The surface that this minibinder covers on its target, a UmuC domain-containing protein from the Bacillus cereus group, is made of strands with available backbone edges, flanked by helices and loops that mix hydrophobic and charged side chains.

Target sequence: MQYVPIEDFHQYSIDEFFMNITDSIHLFAQDPNEFATKFKREIYDHTRIEYTIGIAPNPLMSKVALDIEAKKNKDGIACWKYENIPTKL

Starting binder sequence: SARERFRGKNFYVALPILFTKELLERESKKAIRRRFFKGALAAVRKLTAEAIAAVEAAGGPYAEEDRRALRRFRSEASRGLYRKLEIVDRMPQ

The two are predicted to dock like this:
Amino acid sequence: MQYVPIEDFHQYSIDEFFMNITDSIHLFAQDPNEFATKFKREIYDHTRIEYTIGIAPNPLMSKVALDIEAKKNKDGIACWKYENIPTKL
Amino acid sequence: SARERFRGKNFYVALPILFTKELLERESKKAIRRRFFKGALAAVRKLTAEAIAAVEAAGGPYAEEDRRALRRFRSEASRGLYRKLEIVDRMPQ
Repeated sequence: MQYVPIEDFHQYSIDEFFMNITDSIHLFAQDPNEFATKFKREIYDHTRIEYTIGIAPNPLMSKVALDIEAKKNKDGIACWKYENIPTKL
Repeated sequence: SARERFRGKNFYVALPILFTKELLERESKKAIRRRFFKGALAAVRKLTAEAIAAVEAAGGPYAEEDRRALRRFRSEASRGLYRKLEIVDRMPQ
């Protein structure tokens, strides 16, 4: 995968959507897993389309979290932190 | 508090569509993409409106800052989803 700047990262995949929730996540949830659960349920209720969700400290790592962990989890959710990333890889 | 625990930390979310055989037997990829992004837009609007209402009900010293952050999130997420829908609408089936 070629490196791309953060601002352009989400523009290269039609089948994925990226959000920066840094400044607002605390207003939706007490932790990243609660946020993911809430949004995953809400989108599913509107669409009936299954999907996975990854949360991480940058856009590239959020994509990696999907590929390594979220697709293997029953709930389809992976939440990564900087301090945990070395152990995940 | 969540505000304090999250200080100085960044949170980015990735939401890929999962194209199952069952979906593809019923609809085109274009239709699935359109339905997903429209549903995501609806979810962003609903959850943000609920969060704004909770901020307003609670009040406190951060209410204006929090409302502004939620409106910014809604604007940015909605703009991204509209861009996805524009791209999808230009695709062949």

All structures and binding outcomes here are computational estimates, and none has been measured. Each variant makes replacements in the running best, initially the starting binder, and is compared with it.

The first variant combines Phe36→Glu, Leu47→Ala and Arg72→Gln. In binder helix 3, Phe36 rests on target Ile43, Ile49 and Tyr51, and Leu47 on target Phe28, Phe39 and Glu42. Arg72, in helix 4, forms a salt bridge with target Asp23. The combination is computed to be strongly unfavorable. The glutamate keeps only Ile49, the alanine hardly reaches Phe28, and the salt bridge disappears. Lost hydrophobic burial and lost charge pairing could both contribute.

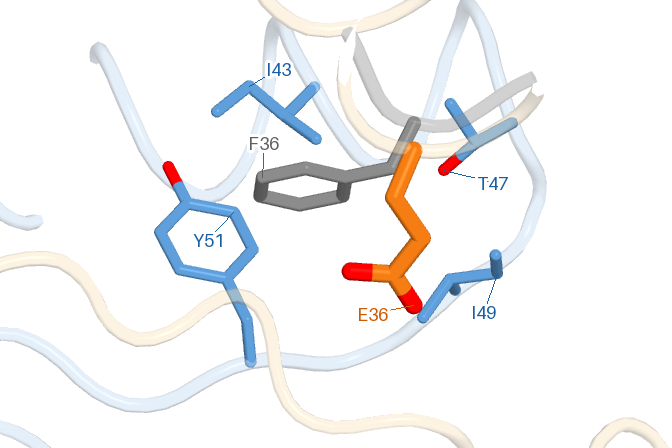
Phe36→Glu beside target Ile43, Thr47, Ile49 and Tyr51, with the old side chain gray, the new one orange and target residues blue. These views use one predicted model apiece and draw its polar contacts as dashes; only those that persist from model to model count as bonds in the text.

Next come Asn10→Trp, at a loop position touching target Thr22 and Pro57, and Val44→Trp, where helix 3 meets target Phe39. The pair is computed to be neutral. Binder Trp10 keeps the same partners, while Trp44 adds target Phe17, Met19 and Ile43. Binder Leu47 loses target Phe28, however, so the larger ring may simply trade one contact for another.

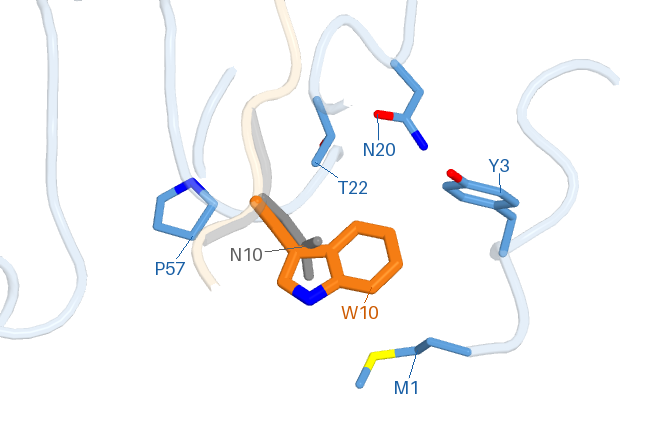
Asn10→Trp with target Asn20, Thr22 and Pro57.

Val13→Leu and Ala14→Leu alter the binder's strand, whose backbone bonds here to target Met19 and Gly54. The valine contacts target Met19, Ile21, Ile53 and Ile55, and the alanine target Phe18 and Ser62. Computed binding is essentially unchanged. Leu13 exchanges some packing for target Phe35, and Leu14 extends to target Glu16, Lys63 and Leu66. Both backbone bonds survive, which may matter more than side-chain size.

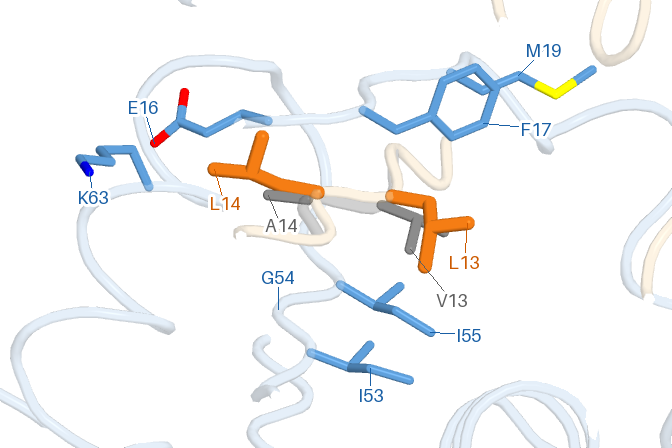
Val13→Leu and Ala14→Leu among target Glu16, Met19, Ile53, Gly54, Ile55 and Lys63.

Leu47→Ile reshapes the side chain lying on target Phe28, Phe39 and Glu42, while Asp66→Val changes a helix 4 contact with target Leu27. Together they are computed to be highly unfavorable. The isoleucine keeps its partners and adds target Lys38, but the valine only grazes Leu27. Binder Arg72 also loses its salt bridge, and binder Phe73 loses target Ile21. Both new residues branch close to the backbone, which helices tend to dislike, so they may disturb how these helices sit.

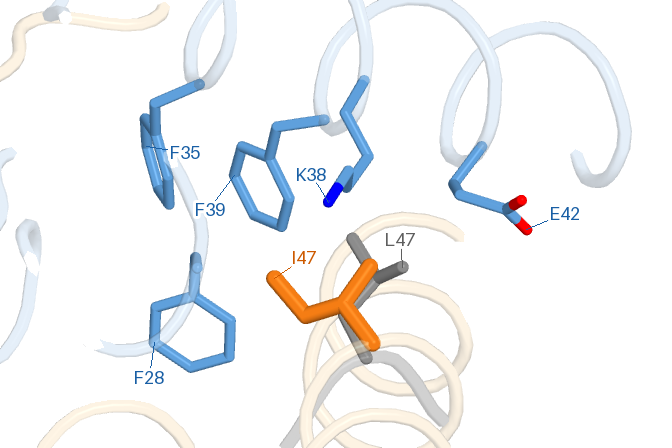
Leu47→Ile against target Phe28, Phe35, Lys38, Phe39 and Glu42.

Ala2→Gly removes a helix 1 methyl group from beside target His26 and Gln30, and Asn10→Gln lengthens the residue at target Thr22 and Pro57. The computed effect is negligible. The glutamine keeps both contacts, the glycine has almost none, and binder Arg3 and Arg5 lose hydrogen bonds to His26 and Gln30. Those bonds probably contribute little, as is common where water competes.

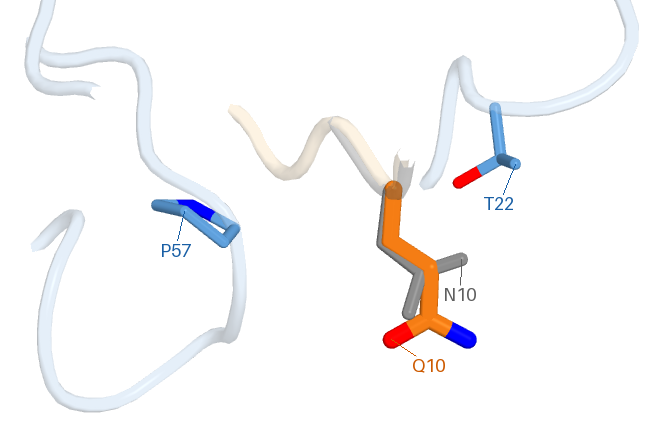
Asn10→Gln next to target Thr22 and Pro57.

Another variant carries Ala40→Val, Ala51→Val and Phe73→Arg. The helix 3 alanines touch target Ile43 and Phe28 respectively, and the helix 4 phenylalanine covers target Met19, Ile21, Phe28 and Phe39. This set is computed to be neutral. The valines retain their contacts, with Val51 adding target Leu27. The arginine leaves the hydrophobic patch to bond with the backbone of target Asn20 and pair with target Asp23. These gains may offset the missing ring.

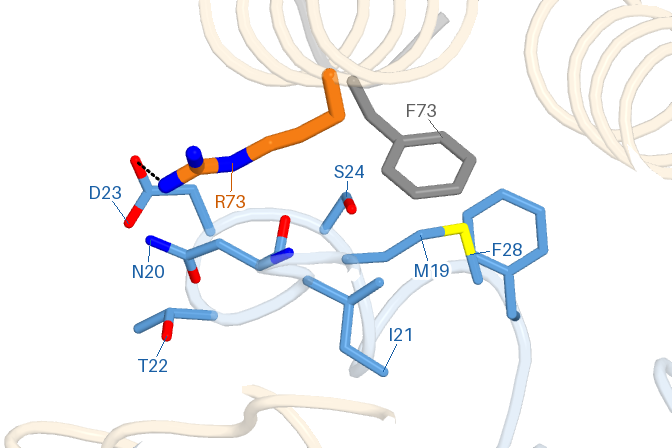
Phe73→Arg with target Met19, Asn20, Ile21, Asp23 and Phe28.

In helix 4, Leu70→Gly removes a side chain resting on target Leu27 and Phe28, and Ile87→Tyr enlarges one on target Ile14. Predicted binding stays about level. The glycine scarcely meets Leu27, while the tyrosine remains on Ile14. New contacts from binder Ala51 to target Leu27 and binder Asp66 to target His26 may compensate.

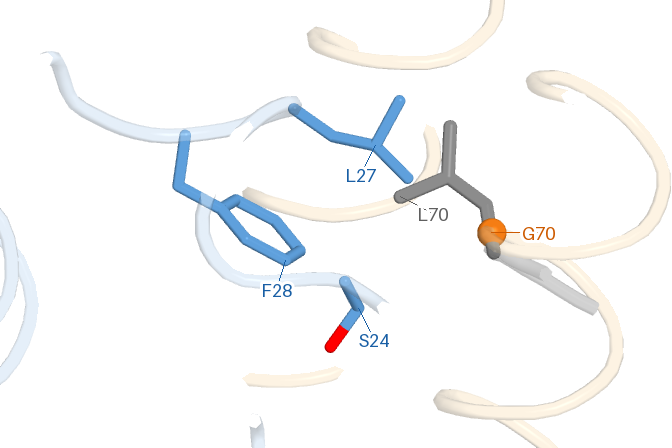
Leu70→Gly near target Ser24, Leu27 and Phe28.

Asn10→Arg, beside target Thr22 and Pro57, is paired with Val13→Leu, among target Met19, Ile21, Ile53 and Ile55. The result is computed to be neither favorable nor unfavorable. The arginine adds a hydrogen bond to target Tyr82. The leucine reaches target Phe35 and Phe39 as binder Phe73 loses Phe39, suggesting that packing is merely redistributed.

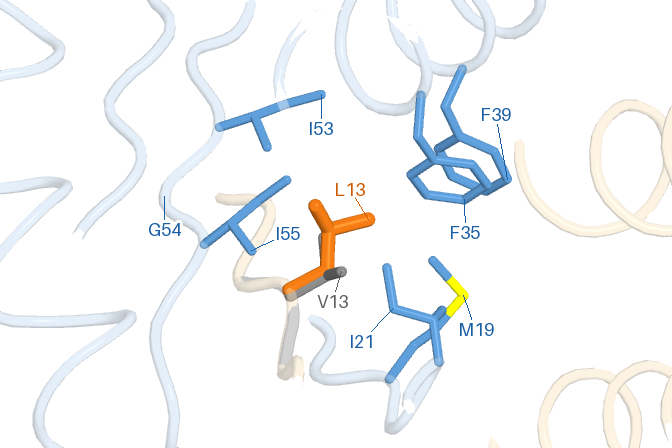
Val13→Leu among target Met19, Ile21, Phe35, Phe39, Ile53 and Ile55.

Arg5→Tyr, Phe11→Leu and Phe37→Lys span helix 1, the following loop and helix 3. Arg5 hydrogen-bonds to target Gln30, Phe11 nestles among target Ile21, Thr22, Ile25, Pro32 and Ile55, and Phe37 touches target Ile14. The variant is computed to be unfavorable. The tyrosine only brushes Gln30, and the lysine finds no lasting partner. The leucine packs against just Ile21 and Ile25 and loses a backbone bond to Thr22. An underfilled pocket is a plausible cause, though the other replacements could share the blame.

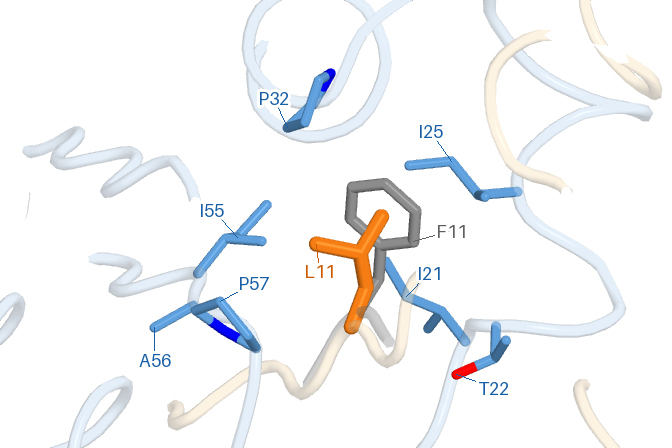
Phe11→Leu with target Ile21, Thr22, Ile25, Pro32 and Ile55.

Phe19→Leu, Val44→Thr and Asp66→Leu replace residues touching target Asp15, Phe39 and Leu27, respectively. They are computed to make little difference. The first two contacts fade, while Leu66 stays on Leu27. Binder position 66 evidently need not be acidic, so loss of its charge is unlikely to explain the earlier outcome with valine.

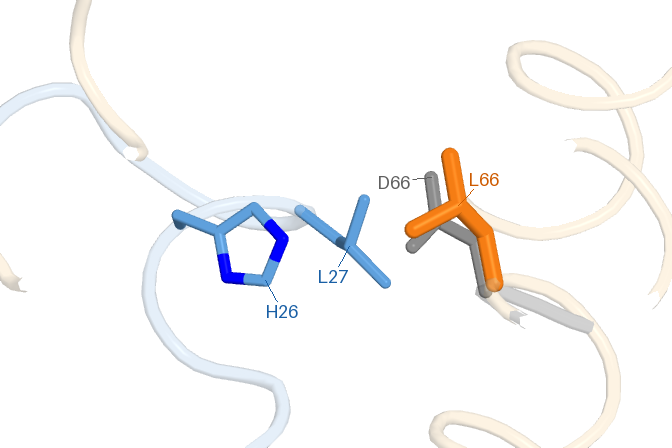
Asp66→Leu beside target His26 and Leu27.

The next variant makes Phe6→Leu, Leu23→Ala and Thr48→Val. Phe6, in helix 1, lies across target Ile25, His26, Gln30, Asp31 and Pro32. Leu23, in helix 2, touches target Ile49, and Thr48, in helix 3, just reaches target Phe28. This combination is computed to be favorable, and all three replacements enter the running best. Leu6 keeps only Ile25 and His26, and Ala23 leaves the interface, but Val48 settles on Phe28. Binder Leu15 and Ala43 also gain target Phe39, although Leu15 loses target Phe17 and Tyr51. Exchanging a hydroxyl for a methyl beside an aromatic ring may help, but no variant isolates that change.

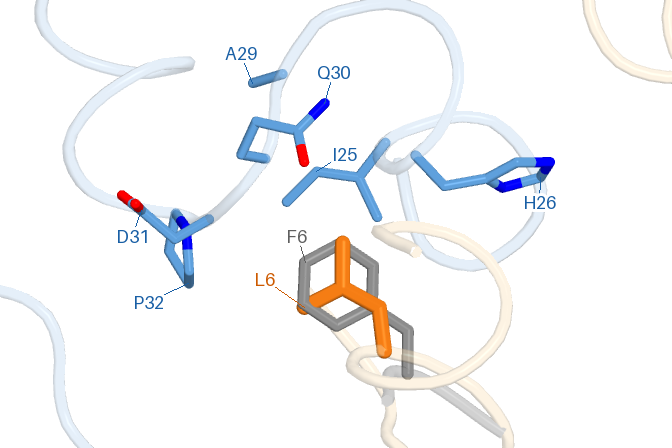
Phe6→Leu with target Ile25, His26, Gln30, Asp31 and Pro32.

On this new background, Arg3→Tyr replaces a hydrogen-bond partner of target His26, and Leu81→Glu a helix 4 residue lying on target Phe17. The pair is computed to be unfavorable. The tyrosine touches His26 without the bond, the glutamate holds no stable contact, and binder Lys84 loses its bonds to the backbone of target Ser13 and Glu16. Since the Arg3 bond disappears in earlier variants without a clear penalty, putting a charge beside Phe17 is the likelier problem.

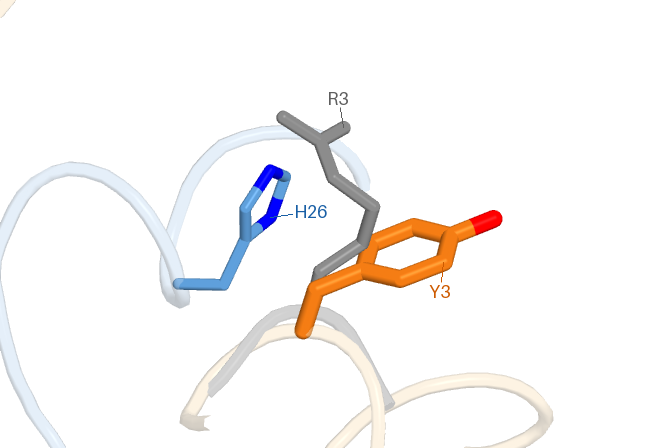
Arg3→Tyr beside target His26.

Arg35→Ser and Leu47→Lys both fall in helix 3. The arginine bonds to the backbone of target Thr47 and lies along that residue and Ile49; the leucine covers target Phe28, Phe39 and Glu42. Their replacement is computed to be unfavorable. The serine nearly loses contact, whereas the lysine keeps the leucine's partners and forms a salt bridge with Glu42. That bridge may not repay the loss of the arginine or the cost of a charge near aromatic rings.

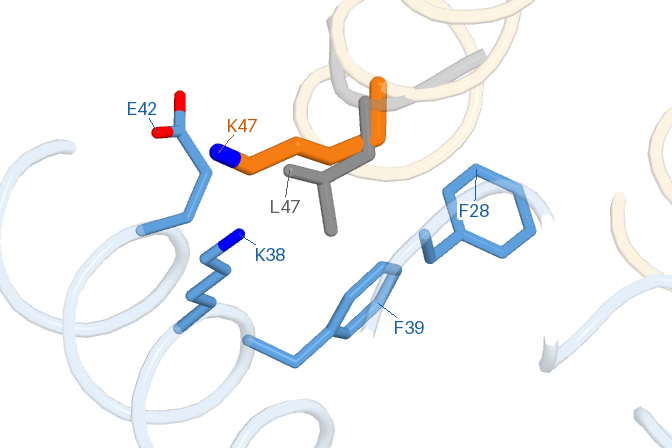
Leu47→Lys against target Phe28, Lys38, Phe39 and Glu42.

Lys9→Ile, Leu18→Ile and Ala77→Pro follow. In the binder's loops, Lys9 skims target Thr22 and Leu18 contacts target Ile49 and Tyr51, while Ala77, in helix 4, lightly meets target Phe17 and Met19. The computed outcome is neutral. Both isoleucines behave like their predecessors, and the proline sits more snugly on Phe17 and Met19. Binder Val48 loses target Phe28, which, with proline's tendency to strain helices, may cancel any gain.

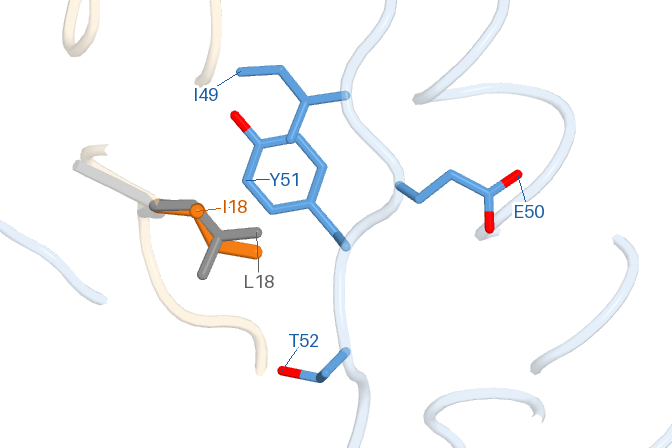
Leu18→Ile alongside target Ile49, Glu50, Tyr51 and Thr52.

Leu47→Gln, Arg72→Pro and Lys84→Gln change, respectively, the packing against target Phe28, Phe39 and Glu42, the salt bridge to target Asp23, and the bonds to the backbone of target Ser13 and Glu16. The variant is computed to be strongly unfavorable. Binder Gln47 loses Phe39, the other two residues disengage, and the binder shifts on the target. Losing several anchors at once, perhaps with a proline-distorted helix, probably accounts for this.

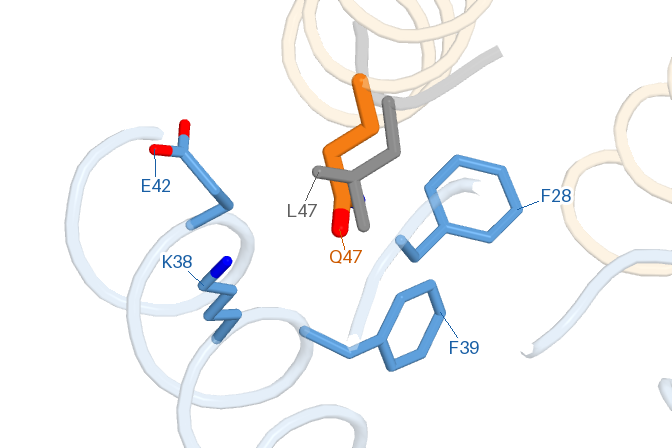
Leu47→Gln with target Phe28, Lys38, Phe39 and Glu42.

Pro16→Glu changes a strand residue touching target Leu66, and Ala42→Leu a helix 3 residue touching target His46. These are computed to be favorable, and both join the running best. The leucine stays on His46. The binder's new glutamate keeps Leu66 and forms salt bridges with target Lys63 and Lys71, despite lying near the target's own Glu16 and Asp67. Its backbone bonds to target Thr52, and that of binder Leu18 to target Glu50. Unlike proline, glutamate has a backbone NH to donate, so longer strand pairing and the salt bridges are likely explanations, although the leucine may contribute too.

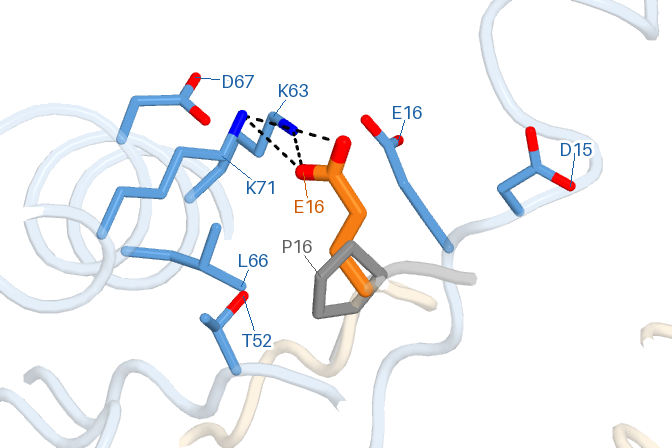
Binder Pro16→Glu among target Glu16, Thr52, Lys63, Leu66, Asp67 and Lys71.

This variant is the best overall. It carries Phe6→Leu, Pro16→Glu, Leu23→Ala, Ala42→Leu and Thr48→Val, and is computed to be far more favorable than the start, with a confidently predicted interface.

Final binder sequence: SARERLRGKNFYVALEILFTKEALERESKKAIRRRFFKGALLAVRKLVAEAIAAVEAAGGPYAEEDRRALRRFRSEASRGLYRKLEIVDRMPQ

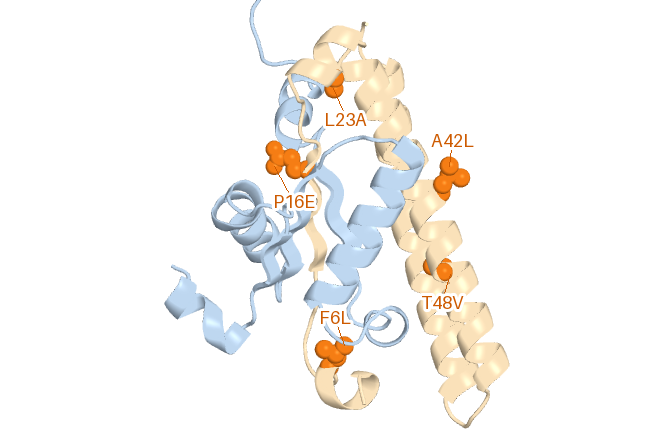
The whole final complex, with the target pale blue, the binder pale orange and side chains that differ from the start as orange spheres.

For this target, the predictions favor a binder whose residues 11 to 18 pair extensively with the target's backbone, with phenylalanine at 11, hydrophobic side chains at 13 and 15, and glutamate rather than proline at 16, near target Lys63 and Lys71. They also favor nonpolar cover for the target's hydrophobic face: binder Phe36 on target Ile43 and Tyr51, binder Leu47 and Val48 around target Phe28, and binder Leu81 on target Phe17. Long basic side chains at binder positions 35, 72 and 84 appear to supply polar anchors. Every variant that replaces Leu47 is computed to be unfavorable, and every strongly unfavorable one loses the bridge from Arg72 to target Asp23, though these replacements always come in groups.

Binder positions 2, 10, 44 and 70 look tolerant, and extra contacts alone do not ensure better predicted binding. The predictions argue against shrinking the main hydrophobic anchors, putting charges at binder positions 36, 47 or 81, and removing the basic residues that hold the edges of the interface.